# Swaps in a minibinder against a DUF4279 domain-containing protein

Target, a DUF4279 domain-containing protein from Actinoplanes: MTEDSPPAYIEAGCEQRAYLYVQRDYDPAGSPPYSAADEEQLAFDPQAVTELVGLTPTHAWRRGDVSHGGKRPPKRHSTWSYEPSDYTETFDTESVVTALLDEIEPYGEGLARARTQLGMRAGIMVVIWMRAGRYPDGEITTATVVISYRADTLQRLARLGLALVHDQYLELPDDLDDAGKG

Starting binder, 64 residues: MINNGIKVITRKKLRKLEKYIEALENDEELDEEEKKELESLIDELMEMGAKDILEDVLDVAKNV

Every structure and binding effect described here is predicted by computation, not measured.

## Trial 1: I9->Y/D27->W/D59->E

Problem: The template, meaning the best design so far, is initially the starting binder. Its strand residue I9 packs against target W129 and pairs backbones with target L170 and L172. Loop residue D27 grazes target K71, and helical D59 forms a salt bridge with target K75. If built, would this variant outbind the template?

Solution: Probably not; it is predicted to fall far short. No reliable complex emerges, and the responsible swap cannot be singled out.

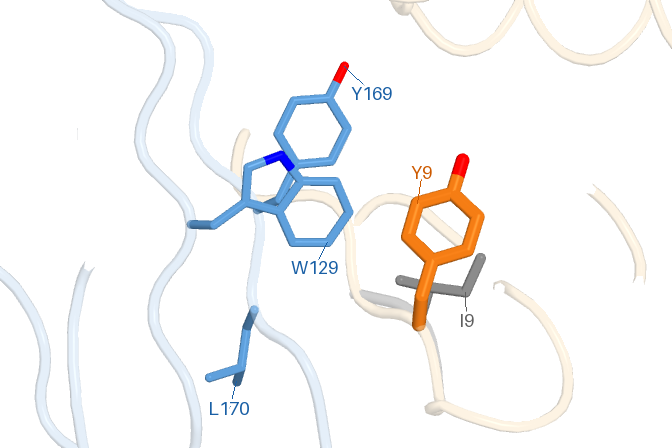
I9->Y near target W129, Y169 and L170, with the old side chain gray, the new one orange and target residues blue. Each close-up shows one of several predicted models, with close polar atoms joined by dashes; some don't hold up in repeat predictions, and the text doesn't count them.

## Trial 2: K7->W/R11->L/I53->L

Problem: Binder K7 and R11 pair with the target's backbone and form salt bridges with its D167 and E171, respectively. Binder I53 rests on target W129 and Y169. Does the variant bind less or more avidly?

Solution: Far less avidly, by prediction, with no trustworthy placement. Removing the positive charges facing the acidic target strand may contribute.

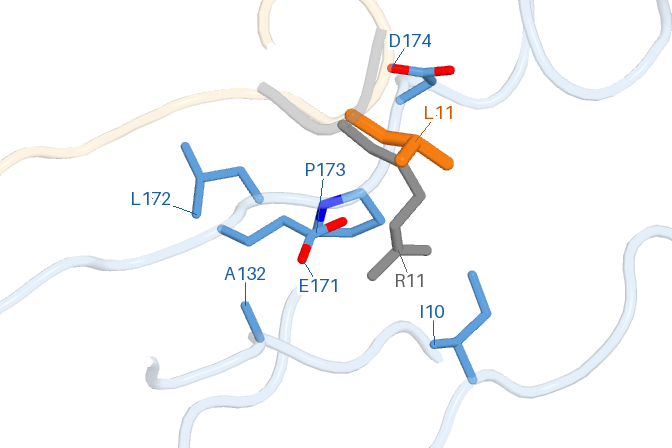
R11->L beside target E171, L172 and D174.

## Trial 3: T10->I

Problem: Binder T10, in the strand, only brushes target L172. Does this swap hurt or help binding?

Solution: Neither, in the prediction, so the template stays. Isoleucine also just brushes L172, probably too lightly for its hydrophobicity to matter. Binder K62 gains contact with target K71, without evident benefit.

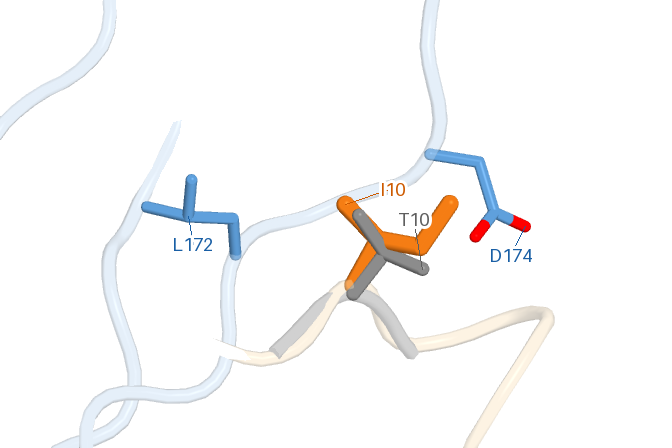
T10->I near target L172 and D174.

## Trial 4: D27->M/D52->P/V64->I

Problem: Binder D27 and terminal V64 graze target K71 and R76, respectively. Helical D52 forms a salt bridge with target R17, packs against V127 and Y169, and makes backbone hydrogen bonds to D167 and Y169. Tighter, looser or the same binding?

Solution: Looser, as modelled. Binder M27 packs against target K71, but P52 only skims target D167 and I64 has no lasting contact. The binder shifts, losing its L58 and D59 contacts with target R76 and K75. Proline, lacking both charge and a backbone NH, is the likeliest cause.

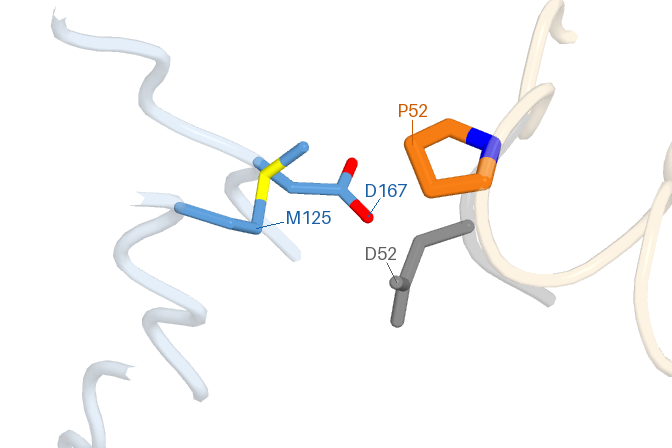
D52->P near target M125 and D167, with the old binder laid onto the new pose.

## Trial 5: I9->F/A50->I

Problem: Binder I9 sits against target W129, and loop residue A50 against target Y169. Does the variant weaken or strengthen the association?

Solution: It is predicted to weaken it greatly, leaving no dependable complex. Either larger side chain might crowd these aromatic rings.

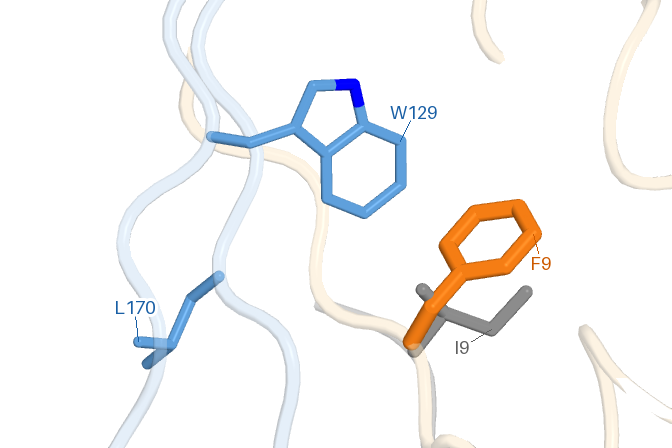
I9->F near target W129 and L170.

## Trial 6: R11->K/M46->F/A50->Y

Problem: Binder R11 pairs with target E171 and A50 touches target Y169, while helical M46 has no stable target contact. Would this variant beat the template?

Solution: Probably not; its predicted binding is far poorer, with no convincing arrangement. Lysine retains the charge, so its different shape or the added aromatic bulk may be responsible.

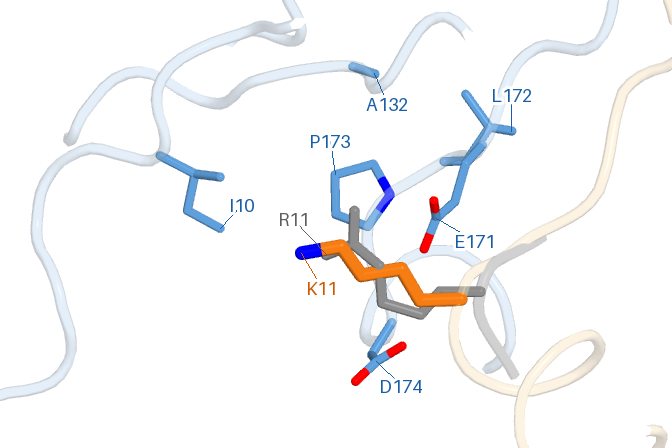
R11->K beside target E171, L172 and D174.

## Trial 7: I9->N

Problem: Binder I9 lies against target W129, its backbone bonded to target L170 and L172. Is binding less or more avid with asparagine?

Solution: Far less avid, as computed: this swap alone leaves no credible complex. Isoleucine is hydrophobic and branched near the backbone, which favors strands. Asparagine, tyrosine and phenylalanine all lack that combination, which may be what this position needs.

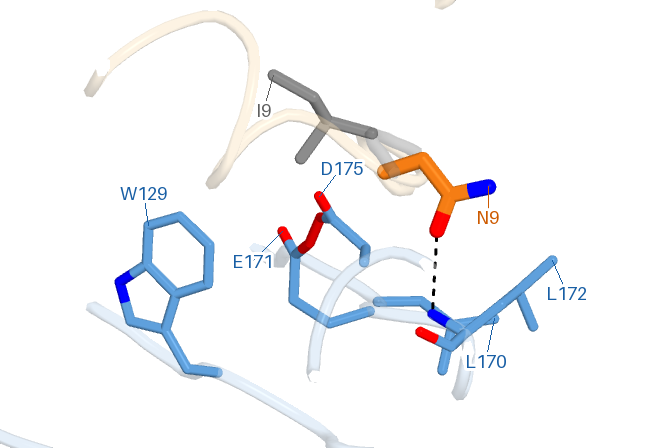
I9->N near target W129, L170 and L172.

## Trial 8: I9->Y/E25->Y/K51->R

Problem: Binder I9 contacts target W129. In the binder's helices, E25 grazes target R72 and K51 makes a backbone hydrogen bond to target Y169. Do these swaps hurt or help?

Solution: They are predicted to hurt badly, and the binder's placement is uncertain. Earlier results make the loss of I9 the main suspect.

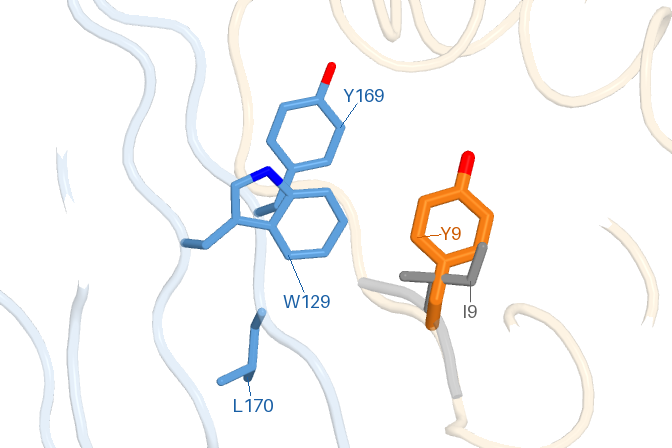
I9->Y near target W129, Y169 and L170.

## Trial 9: E25->S/K51->R/D59->E

Problem: Binder E25 brushes target R72, K51 bonds to target Y169, and D59 pairs with target K75. What is the verdict: tighter, looser or the same?

Solution: Tighter, by prediction, and this becomes the template. Each new residue keeps its predecessor's contact, so the contacts do not explain the gain. R51 and E59 are evidently tolerated, which points to their companion swaps in trials 8 and 1.

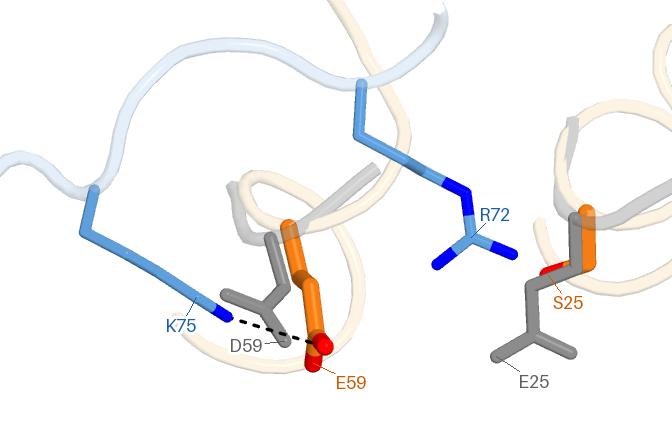
D59->E and E25->S with target R72 and K75.

## Trial 10: I6->A/I9->M/D52->N

Problem: Binder I6, just before the strand, packs against target M130, Q168, Y169 and L170. Binder I9 touches target W129, while D52 pairs with target R17 and rests on V127 and Y169. Is the association weakened or strengthened?

Solution: Greatly weakened, as modelled. Binder A6 no longer reaches target M130 or L170, and M9 keeps the backbone pairing but loses target W129. Binder N52 hydrogen-bonds to target D167 but gives up the salt bridge and packing. Any of these losses could matter.

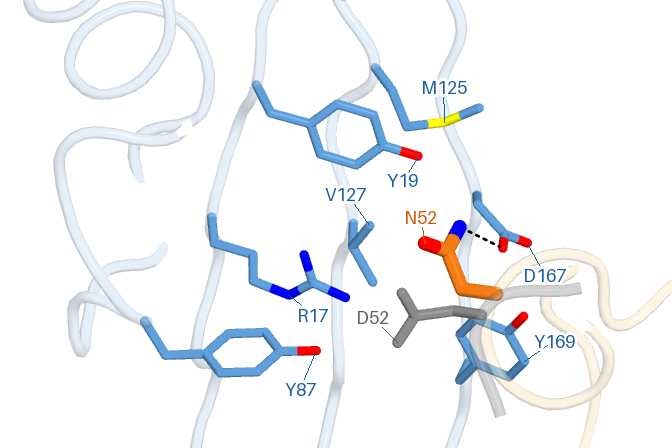
D52->N among target R17, V127, D167 and Y169.

## Trial 11: L58->V

Problem: Binder L58, in the third helix, packs against target R76. Would the valine variant bind better than the template?

Solution: Probably not; it is expected to fall short. Valine hardly reaches R76, and binder V60 loses target R72. Leucine's reach and better fit in a helix probably both matter.

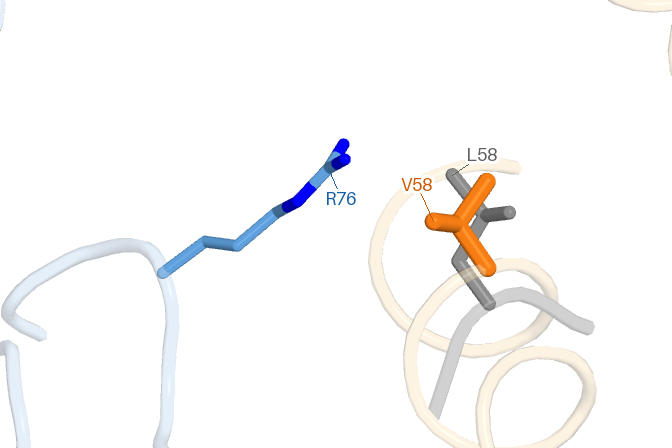
L58->V beside target R76.

## Trial 12: A61->V

Problem: Binder A61, in the closing loop, lightly touches target P73. Does the variant bind less or more avidly?

Solution: More avidly, the prediction says, making it the template. V61 makes a backbone hydrogen bond to target R76, and binder L58 adds packing against target P32 and P33. Valine probably acts indirectly, by repositioning this end of the binder.

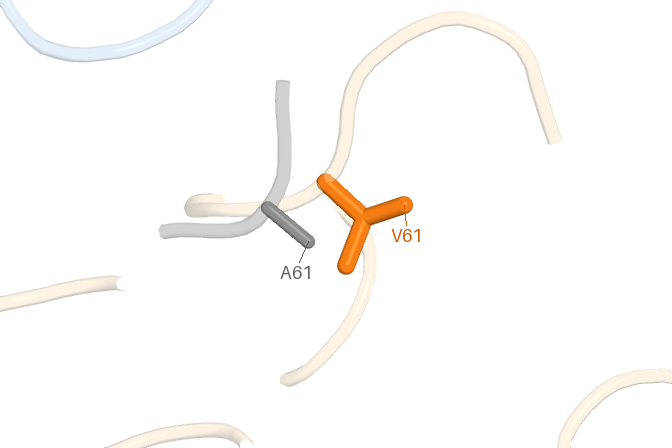
A61->V, with no target residue close enough to be drawn.

## Trial 13: I21->V/D31->S/E59->R

Problem: Binder I21 (helix) and D31 (loop) make no lasting target contact, while E59 pairs with target K75. Do these swaps hurt or help?

Solution: They hurt predicted binding. Binder V21 and S31 remain uninvolved, but R59 puts a positive charge beside target K75. Binder M46 and L58 also lose their packing in the target's P32–P33 loop. Repulsion is a plausible cause, though not isolated.

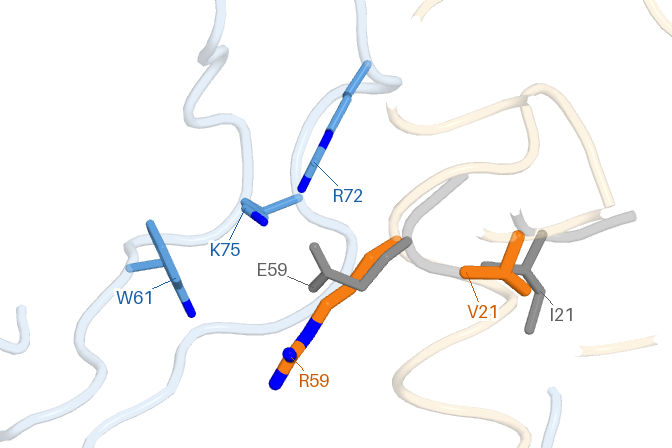
E59->R and I21->V with target W61, R72 and K75.

## Trial 14: N63->D/V64->I

Problem: At the binder's tail, N63 skims target R76 and V64 has no consistent contact. Tighter, looser or the same?

Solution: Tighter, as computed, and both swaps join the template. Binder D63 makes no stable contact, I64 grazes target R76, and V61 loses its bond to R76. However, binder S25 gains a backbone hydrogen bond to target R72, and R51 and L54 settle against target P32. The benefit seems indirect.

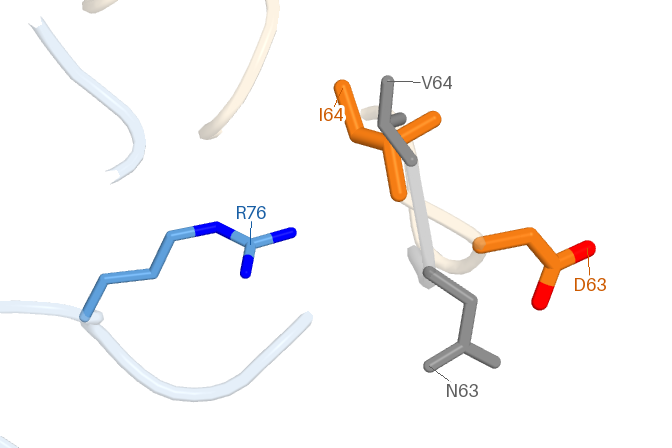
V64->I and N63->D near target R76.

## Trial 15: M1->H/D27->E/K62->W

Problem: Binder M1 has no regular target contact, and D27 now forms a salt bridge with target K71. Loop residue K62 hydrogen-bonds to that K71's backbone and touches target P73. Does the variant weaken or strengthen the association?

Solution: It strengthens the predicted association and becomes the template. Binder H1 stays uninvolved, E27 trades the salt bridge for packing, and W62 lies across target R72, P73 and P74. Broad aromatic rings suit proline and arginine surfaces, making tryptophan the likely, though unproven, contributor.

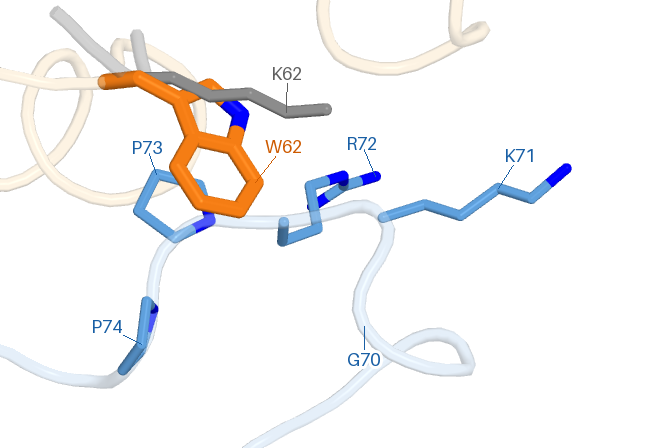
K62->W beside target K71, R72, P73 and P74.

## Trial 16: E27->A/E59->T/W62->F

Problem: Binder E27 touches target K71, E59 pairs with target K75, and W62 covers target R72 through P74. Would this variant beat the template?

Solution: Probably not; predicted binding declines. Binder A27 loses contact, T59 merely grazes target R72 and P73, and F62 covers target K71 through P73, missing P74. Binder R51, E55 and V60 also lose target Y34, P32 and R72, respectively. Fewer acids and a smaller ring probably suit this basic loop less well.

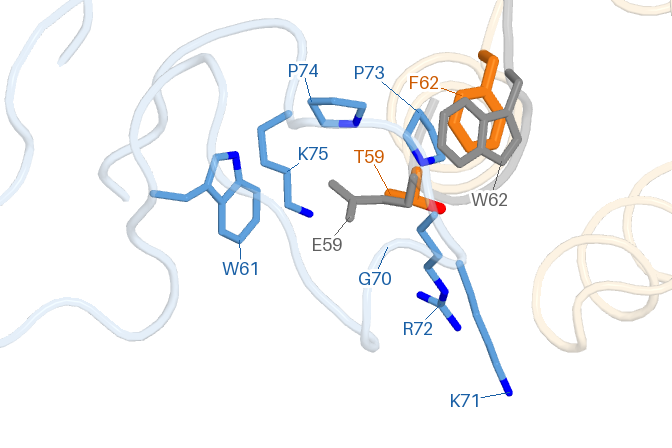
W62->F and E59->T along target G70 through K75.

## Trial 17: L14->P/L58->I

Problem: Binder L14, in the first helix, packs against target W129 and E171, and L58 against target P32, P33 and R76. Less or more avid binding?

Solution: Far less avid, by prediction. Neither new residue holds a contact, and the binder shifts. Its I9 and T10 pick up target W129 and D177, but its R11, S25 and R51 lose hydrogen bonds to target L172, R72 and Y34. Proline probably distorts the helix, while isoleucine, like valine, may fit position 58 poorly.

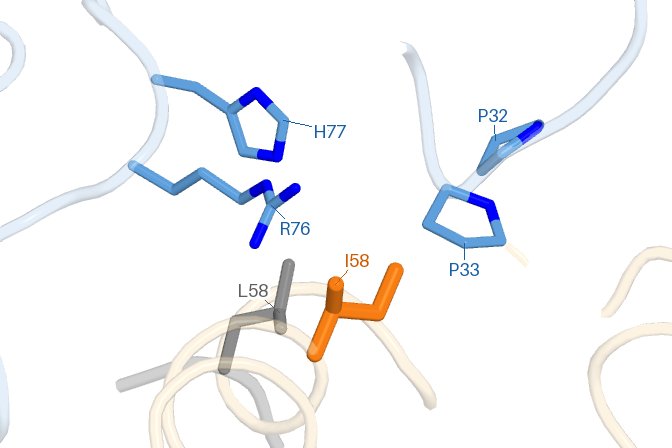
L58->I near target P32, P33, R76 and H77.

## What this target wants

The best design, from trial 15, is predicted to bind far better than the start, with a confidently modelled interface. It carries M1->H/E25->S/D27->E/K51->R/D59->E/A61->V/K62->W/N63->D/V64->I.

Final binder: HINNGIKVITRKKLRKLEKYIEALSNEEELDEEEKKELESLIDELMEMGARDILEDVLEVVWDI

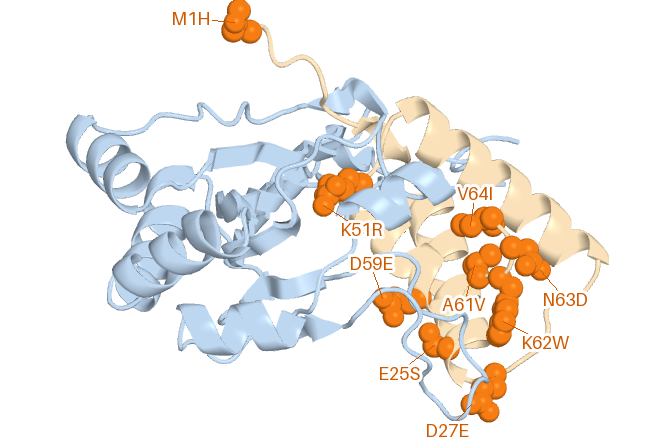
The whole final complex, with the target pale blue, the binder pale orange and side chains that differ from the start as orange spheres.

The predictions favor keeping binder residues 7–11 paired with target Q168–L172. Isoleucine is preferred at binder position 9, although its W129 contact is absent from the final model. Positive K7 and R11 complement target D167 and E171, and acidic D52 complements target R17. Hydrophobic I6, L14 and I53, with small A50, cover the patch around target W129, M130 and Y169.

Against the target's loops, the predictions favor binder leucine at 58, an acid at 59 facing target K75, valine at 61 and tryptophan at 62 over target R72–P74.

They disfavor replacing binder I9 or shortening L58. Less certainly, because these swaps come in groups, they argue against proline at 14 or 52, bulk at 50, and positive charge at 59.